Client: The target is an ECF-subfamily RNA polymerase sigma-24 subunit from Micromonosporaceae: MARAPFSAARFEDLYRGCSQDLLGYALRRVDRPQDAADVVAETFLVAWRRIDEIPDDRARPWLFRVARNVMANQQRADRRRADLAERLRLELSQQTVVQPDVPASLRAAFATLTDADREVLRLVAWEGLSAEDLAVTLDCSVNAARIRLHRARRRLADALRPATTTP

The starting design is a 68-residue minibinder: MSEEAEVSIALAEVIELEMEPMEALLKKLIENTKDDKAREALKEQLEKSKKKAEAFVKKELEKVKKNE

A model of the two together, with the target as the first chain:
């Protein structure tokens, strides 16, 4: 069934405004760059189907929540895709490029954190989410998001601190 | 140095270290990508990632200074 012109215009605005952020988000988390293009495409297919559910004031963190779900499941329920995401997928699939390794010493400290703690820290640092945005992306209360962020920050500090006390 | 300052410095270091391999990856992808629109999107992604990393590091280090 065809979308009303108003909904199509809103979708195009979301795509134009958020596609680069979603690409960067996915590129930092997938093993293969072509998988990032797939995450972006699948995220916007979900957004198209659920356009009326997307909050106007929190659309960006809502899209990150969808992207997180897409990566967790790696599903492709609908093949309709935005043109640019498809172009990126085709180009990236033609290349043999592996993501570079992060330096071992910092990787070791950051690796002692849970996946959830690392994700919370990255969402704030790379995606620039406020606590309110984080709550939308993580599908939790704002208070829970604040607790998770505080806990993740404390655990990072602990992981980087030497075993001895230094004034 | 407070726990907050230690976290800010650590996050700045993590972001800088994550940016290095991301920049290398994006430069290789840009070099090898033939489609003009895909290449421009990757270039935009590289510039956006660099700006985000720089802004975040600057913001975190300013927090350390203010708490002195």
């Amino acid at each position: 069934m065809a979308r009303a012109p108003f909904s199509a215009a809103r979708f195009e605005d979301l795509y134009r405004g958020c596609s680069q952020d979603l690409l960067g988000y996915a590129l930092r988390r997938v093993d293969r760059p072509q998988d990032a293009a797939d995450v972006v495409a699948e995220t916007f297919l979900v957004a198209w189907r659920r356009i009326d559910e997307i909050p106007d004031d929190r659309a960006r963190p809502w899209l990150f929540r969808v992207a997180r779900n897409v990566m967790a499941n790696q599903q492709r329920a609908d093949r309709r895709r935005a043109d640019l995401a498809e172009r990126l997928r085709l180009e990236l699939s033609q290349q043999t490029v592996v993501q570079p390794d992060v330096p071992a010493s910092l990787r070791a400290a950051f690796a002692t954190l849970t996946d959830a703690d690392r994700e919370v820290l990255r969402l704030v640092a790379w995606e620039g989410l406020s606590a309110e945005d984080l709550a939308v992306t993580l599908d939790c209360s704002v208070n829970a998001a604040r607790i998770r962020l505080h806990r993740a920050r404390r655990r990072l500090a602990d992981a980087l601190r030497p075993a001895t006390t230094t004034p | 140095m407070s726990e907050e300052a230690e976290v800010s410095i650590a996050l700045a270091e993590v972001i800088e270290l994550e940016m290095e391999p991301m920049e290398a990856l994006l430069k290789k992808l840009i070099e090898n990508t033939k489609d003009d629109k895909a290449r421009e999107a990757l270039k935009e992604q590289l510039e956006k990632s660099k700006k985000k990393a720089e802004a975040f590091v600057k913001k975190e280090l300013e927090k350390v200074k203010k708490n002195e």

What does the site look like?

Consultant: The binder's first helix lies against a nonpolar target surface that includes Leu106, Phe110, Leu121, Trp126 and Leu156, with arginines nearby. Its second helix reaches the target's Gln20 and Asp21 and also meets Trp126. All structures and binding effects here are computed, and none is measured.

Client: The first round is A38N, in helix 2, where Ala38 has no lasting target contact. Does it leave binding intact?

Consultant: Yes, predicted binding is essentially untouched. Asn38 finds no steady partner either, which probably explains why. The starting design remains our baseline.

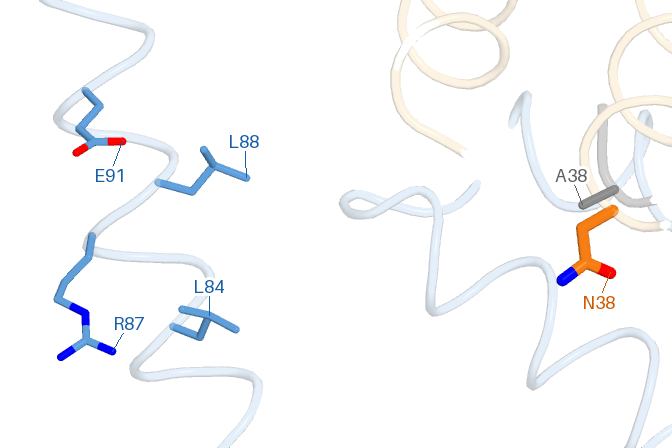
A38N near target Leu84, Arg87, Leu88 and Glu91, with the old side chain gray, the new one orange and target residues blue. Each close-up shows one of several predicted models, with close polar atoms joined by dashes; only those that persist from model to model count as bonds in the text.

Client: Gln45 in helix 2 hydrogen-bonds to the backbone of target Gly24. If we make Q45L, do we lose affinity?

Consultant: Yes, predicted affinity falls. Leu45 rests against target Leu23 and Gly24, but its side chain cannot hydrogen-bond, and the packing apparently fails to compensate. Gln45 stays.

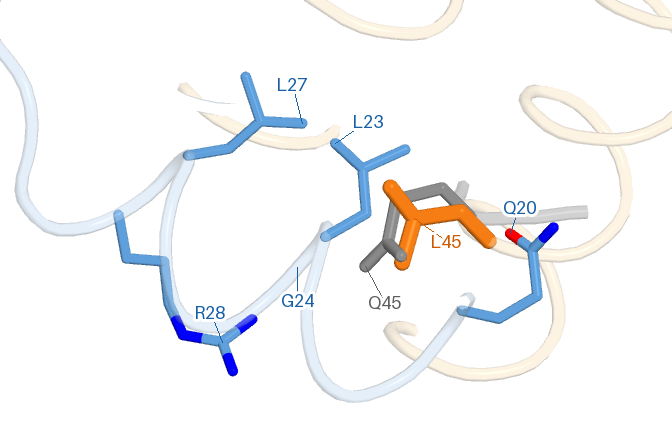
Q45L beside target Gln20, Leu23 and Gly24.

Client: Ser49, also in helix 2, only grazes target Arg28 and Trp126. How does S49F change affinity?

Consultant: It is predicted to lower it sharply. Phe49 packs against both residues, so the contacts alone don't explain the loss. The ring may be too bulky for this gap, and serine is kept.

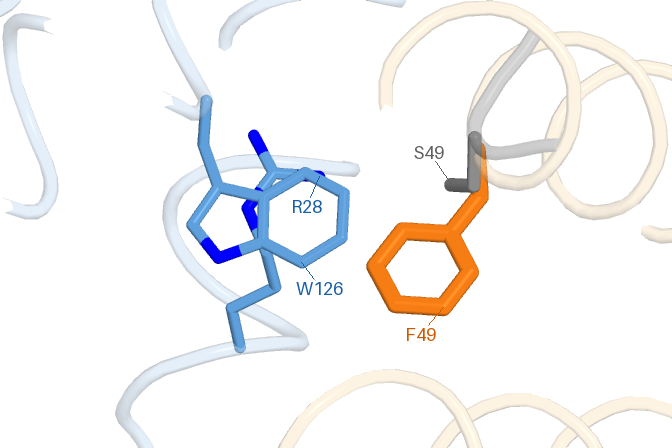
S49F with target Arg28 and Trp126.

Client: Val7 in helix 1 lies against target Arg153 and Ala157. Is the V7E variant a stronger binder than the baseline?

Consultant: Yes, it is modelled as stronger. Glu7 forms salt bridges with target Arg153 and Arg154, and binder Ser8 gains a hydrogen bond to Arg153, though binder Gln45 loses its bond to the target backbone. An acid probably suits this positive patch better than valine does. V7E joins the baseline.

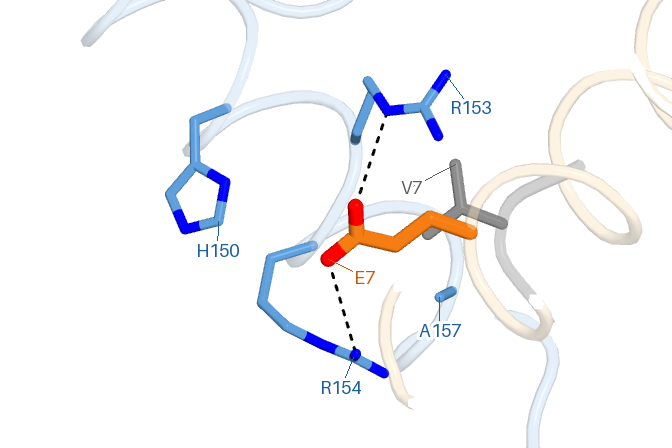
V7E among target His150, Arg153, Arg154 and Ala157.

Client: In helix 1, Glu6 now pairs with target Arg154, Ala10 sits against target Leu156 and Ala157, and Leu26 brushes target Leu27. Suppose someone swapped in E6Y/A10Y/L26W. Would that be an upgrade?

Consultant: No, a large predicted downgrade, so it is dropped. The variant cannot be placed reliably, leaving no new contacts to read. Losing a salt bridge and crowding alanine's small space are plausible causes, but no replacement is isolated.

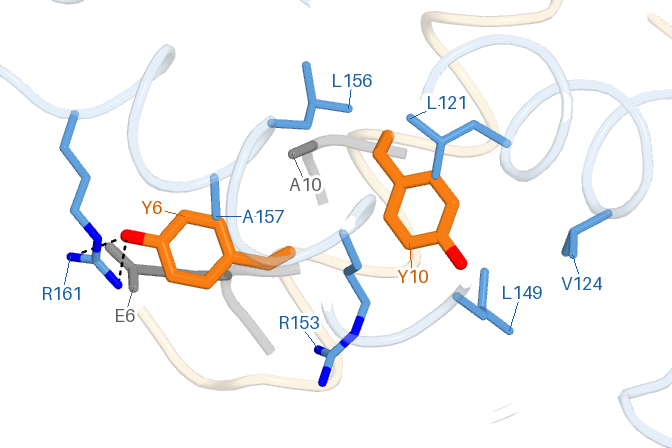
A10Y and E6Y with target residues including Arg153, Leu156, Ala157 and Arg161.

Client: Ile15 in helix 1 touches target Ala125 and Trp126. What is your verdict on I15V: a help, a hindrance, or neither?

Consultant: Neither, really, by prediction. Val15 keeps the tryptophan contact and loses the alanine, suggesting that the latter adds little here. The baseline retains Ile15.

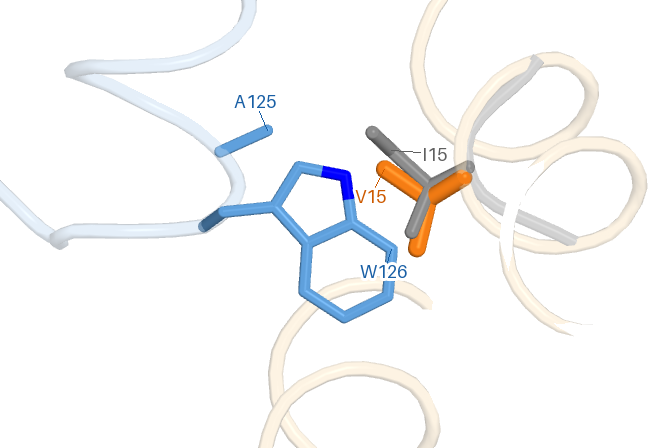
I15V next to target Ala125 and Trp126.

Client: In the binder's loop, Thr33 touches target Glu91 and hydrogen-bonds to target Gln95. Binder Asp35 forms a salt bridge with target Arg87 and a backbone hydrogen bond to the like-charged Glu91. Does T33Y/D35M leave binding intact?

Consultant: No, it badly impairs predicted binding and is set aside. No trustworthy bound arrangement emerges. Larger side chains may disrupt the loop's polar contacts, though this round cannot separate the two replacements.

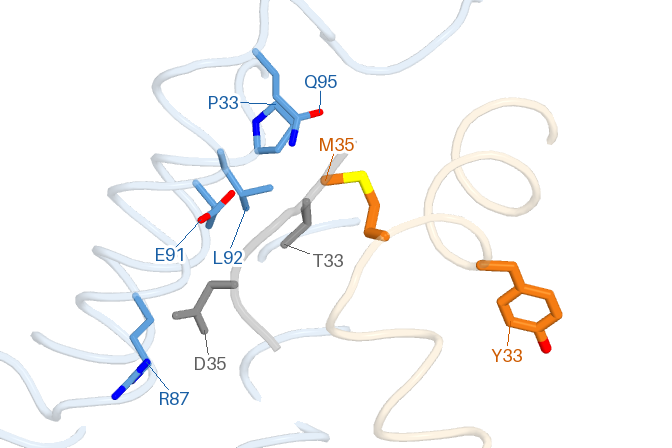
T33Y/D35M laid onto the earlier design's pose, near target Arg87, Glu91 and Gln95.

Client: Glu60 in helix 2 has a salt bridge to target Arg153. If we make E60D, do we lose affinity?

Consultant: Yes, computed affinity falls steeply, and the binder's placement becomes uncertain. Aspartate keeps the charge but is one carbon shorter, so reaching the arginine may be the difficulty. Glu60 stays.

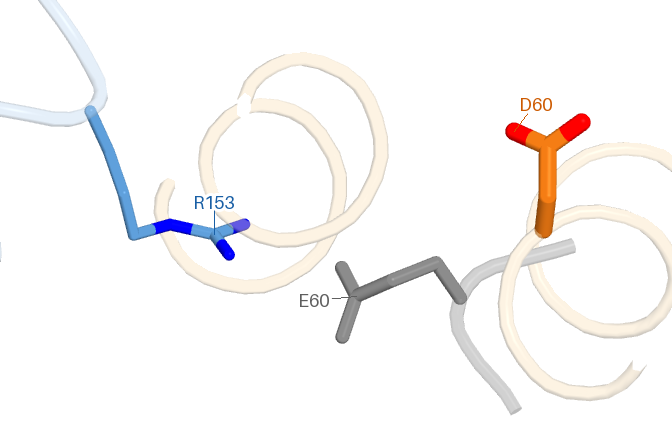
E60D superimposed on the earlier design's pose, with target Arg153.

Client: Leu29 in helix 1 contacts target Pro33, Leu92 and Val97, while Leu42 in helix 2 meets target Leu88. How does L29K/L42H change affinity?

Consultant: The prediction is a large drop. The binder shifts: Lys29 touches target Pro33 and Leu27 and hydrogen-bonds to the latter's backbone, while His42 only skims target Leu23 and Leu27. Contacts in and near the binder's loop also disappear. The more polar pair probably disrupts a hydrophobic patch, and both leucines are retained.

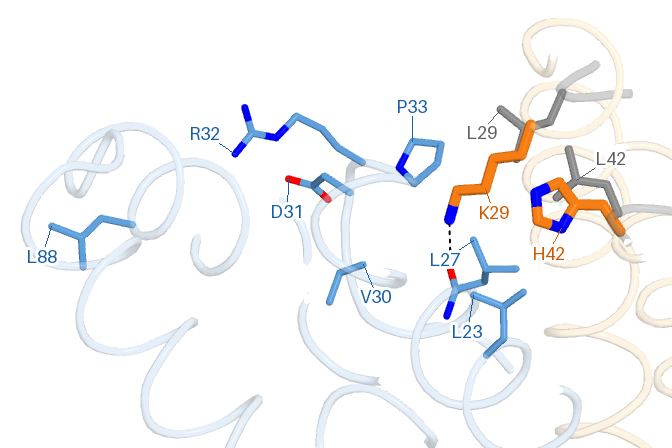
L29K/L42H with target Leu23, Leu27, Pro33 and Leu88.

Client: Leu17 in helix 1 rests on target Pro103 and Leu106. Is the L17I variant a stronger binder than the baseline?

Consultant: No, it is predicted to be far weaker, with no dependable position on the target. Isoleucine is similarly hydrophobic but branches closer to the backbone, so shape is the likely problem. The baseline holds.

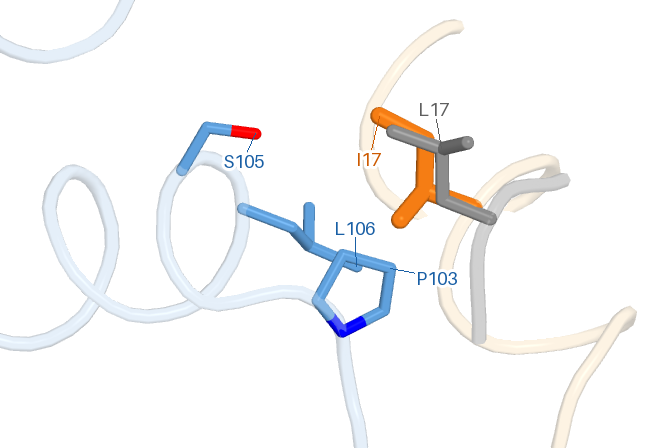
L17I near target Pro103, Ser105 and Leu106.

Client: In helix 2, Lys37 lies against the like-charged target Arg87, and Lys48 against target Gln20. Would swapping in K37E/K48L be an upgrade?

Consultant: Yes, a predicted upgrade. Glu37 makes a salt bridge with Arg87 and touches target Leu84, while Leu48 keeps the Gln20 contact. Turning repulsion into attraction is a plausible reason, but leucine may contribute too, and neither is tested alone. Both enter the baseline.

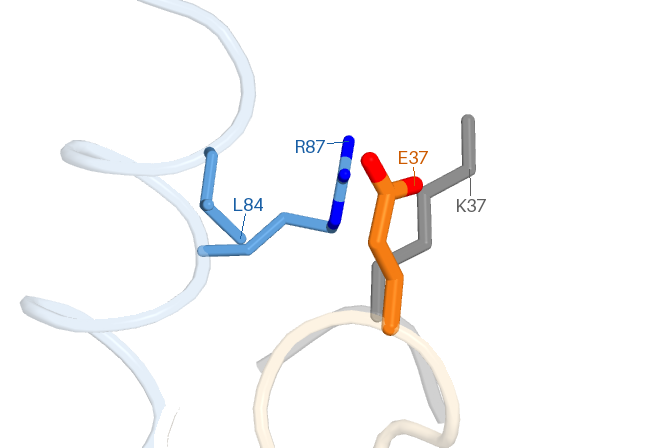
K37E beside target Leu84 and Arg87.

Client: Glu3, early in helix 1, makes only glancing contact with target Arg154. Is E3D a help, a hindrance, or neither?

Consultant: Neither, as computed. Asp3 forms a salt bridge with Arg154, but binder Glu6 and Glu7 already pair with that arginine, so another acid may add little. Glu3 remains.

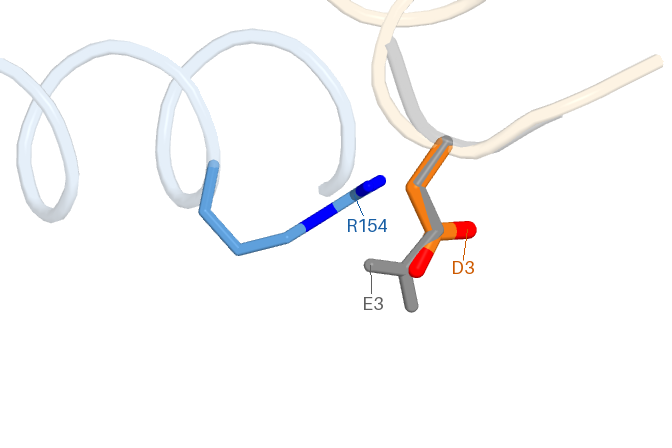
E3D with target Arg154.

Client: E3L/M22L/A41K changes that same Glu3, along with Met22 in helix 1, which touches target Leu27 and Arg28, and Ala41 in helix 2, which touches target Leu84 and makes a backbone hydrogen bond to target Gln20. Does it leave binding intact?

Consultant: Yes, expected binding is about the same. Leu3 leans on Arg154, Leu22 keeps only Arg28, and Lys41 keeps only the backbone bond, which needs no particular side chain. Small gains and losses may cancel. None is carried forward.

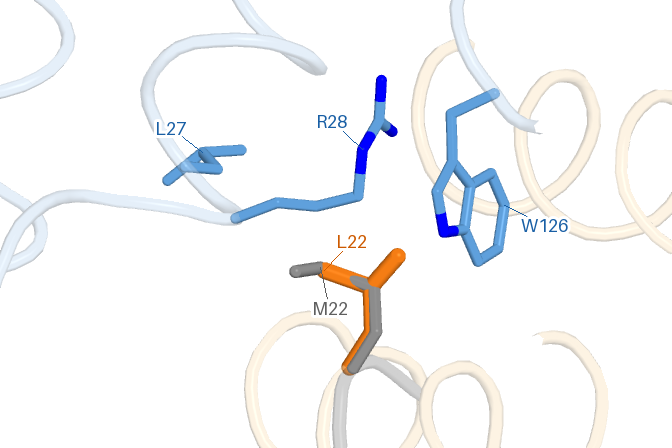
M22L near target Leu27, Arg28 and Trp126.

Client: Binder Glu6 bridges to target Arg154 and Arg161, and binder Ile15 still meets target Ala125 and Trp126. If we make E6M/I15F, do we lose affinity?

Consultant: Yes, modelled affinity falls, so the baseline stands. Met6 only brushes target Ala157 and Arg161, while Phe15 keeps isoleucine's partners. The lost salt bridges are a likely cause, although the bigger ring may also have a cost, since binder Ala53 loses touch with Trp126.

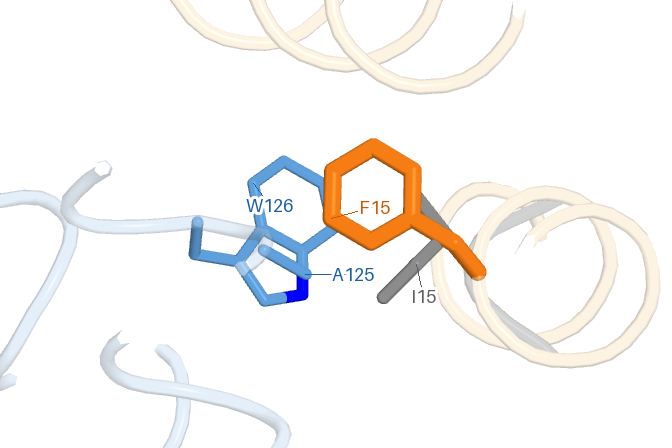
I15F beside target Ala125 and Trp126.

Client: Back in the binder's loop, Asp35 still engages target Arg87 and Glu91. How does D35Y alone change affinity?

Consultant: It probably leaves it unchanged, according to the prediction, and is not adopted. Tyr35 has no steady target contact, so the aspartate's interactions appear dispensable. That casts suspicion on T33Y in the earlier loop round, though both the baseline and the replacement at 35 differ.

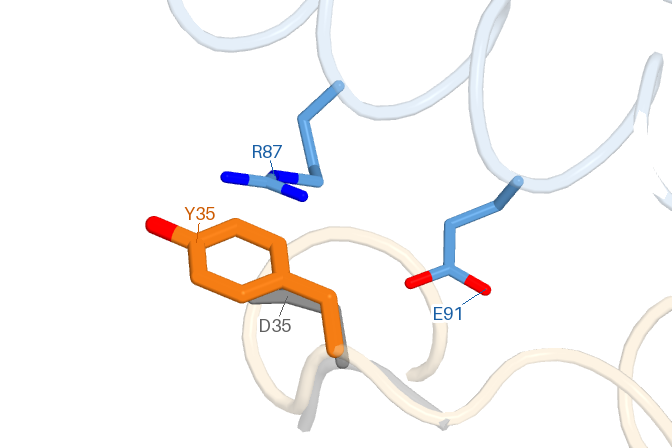
D35Y with target Arg87 and Glu91.

Client: Binder Thr33 contacts target Glu91 and Gln95. In helix 2, Phe56 rests on target Ala125 and Glu60 pairs with target Arg153. Is T33I/F56N/E60M a stronger binder than the baseline?

Consultant: No, it is computed to be much weaker and is discarded. Its docking is too uncertain to give contacts. A hydroxyl, an aromatic ring and a charge vanish together, and any could matter, though the result fits the sensitivity seen with E60D.

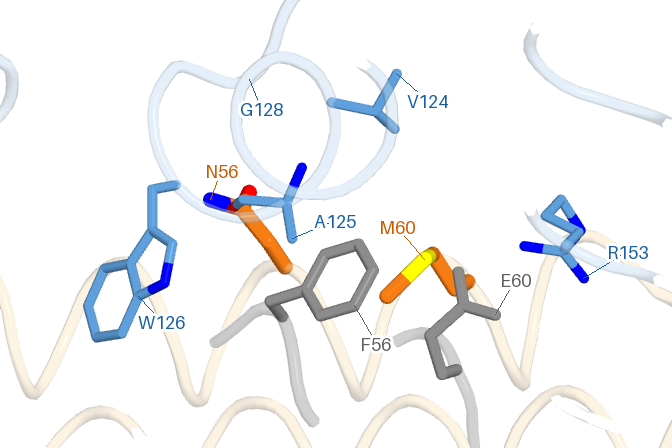
F56N and E60M laid onto the earlier design's pose, near target Ala125, Trp126 and Arg153.

Client: In helix 1, Leu17 now touches target Ser105 and Leu106, and Pro21 touches target Pro103. Binder Asp35 still meets target Arg87 and Glu91. Suppose someone swapped in L17M/P21Y/D35S. Would that be an upgrade?

Consultant: Yes, an upgrade in predicted binding, and it becomes the baseline. Met17 reaches target Val102, Leu106, Arg107 and Phe110, while Tyr21 lies along the target loop at Gln99, Pro100 and Val102. Ser35 has no lasting partner. Flexible, unbranched methionine may fit where isoleucine does not, and removing proline may steady the helix, but the credit belongs to the set.

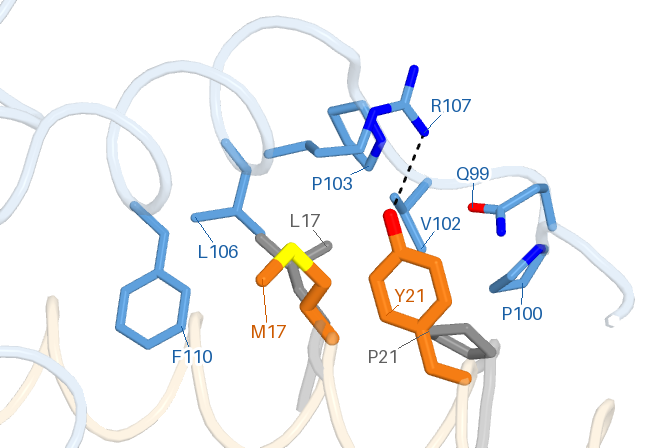
L17M and P21Y with target Gln99, Pro100, Val102, Leu106, Arg107 and Phe110.

Client: Which design comes out best overall?

Consultant: The one carrying V7E/L17M/P21Y/D35S/K37E/K48L. It is predicted to bind far better than the start, with a confidently modelled interface. Its sequence is: MSEEAEESIALAEVIEMEMEYMEALLKKLIENTKSDEAREALKEQLELSKKKAEAFVKKELEKVKKNE

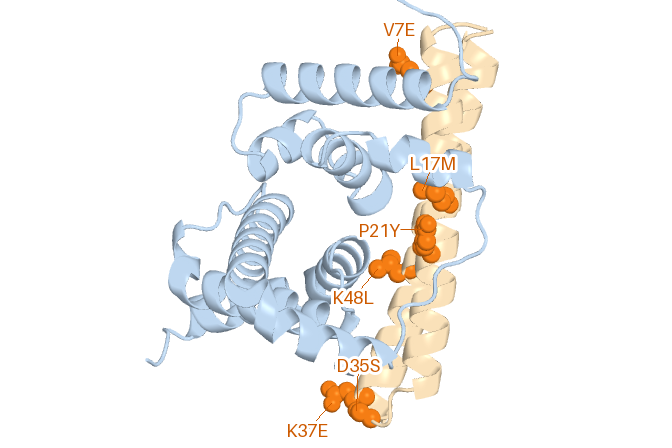
The whole final complex, with the target pale blue, the binder pale orange and side chains that differ from the start as orange spheres.

Client: So what does this target want from a binder?

Consultant: The predictions favor a hydrophobic face bordered by acids. On binder helix 1, Ala10, Leu11, Val14, Ile15 and Met19 cover the target surface around Phe110, Leu121, Trp126 and Leu156, while Phe56 on helix 2 meets target Ala125. A flexible methionine at 17 and an aromatic residue at 21, favored as part of one set, extend that face along the target's loop.

Acids are favored opposite the target's arginines. Binder Glu7, facing Arg153 and Arg154, is the clearest case, and Glu60 appears to need its full length to reach Arg153. Binder Glu6 pairs with target Arg154 and Arg161, and binder Glu18, never varied, with target Arg122. The case for binder Glu37 is less certain, since its salt bridge is absent from the final interface. Elsewhere on the binder, the predictions favor a hydrogen-bonding glutamine at 45 and a small residue at 49.

They argue against isoleucine at 17, leucine at 45, phenylalanine at 49 and aspartate at 60. On evidence from combined replacements only, they also discourage removing the acid at 6, enlarging Ala10, replacing Thr33, or making Leu29 and Leu42 polar. Added contact alone is a poor guide here, because shape, reach and charge all appear to matter.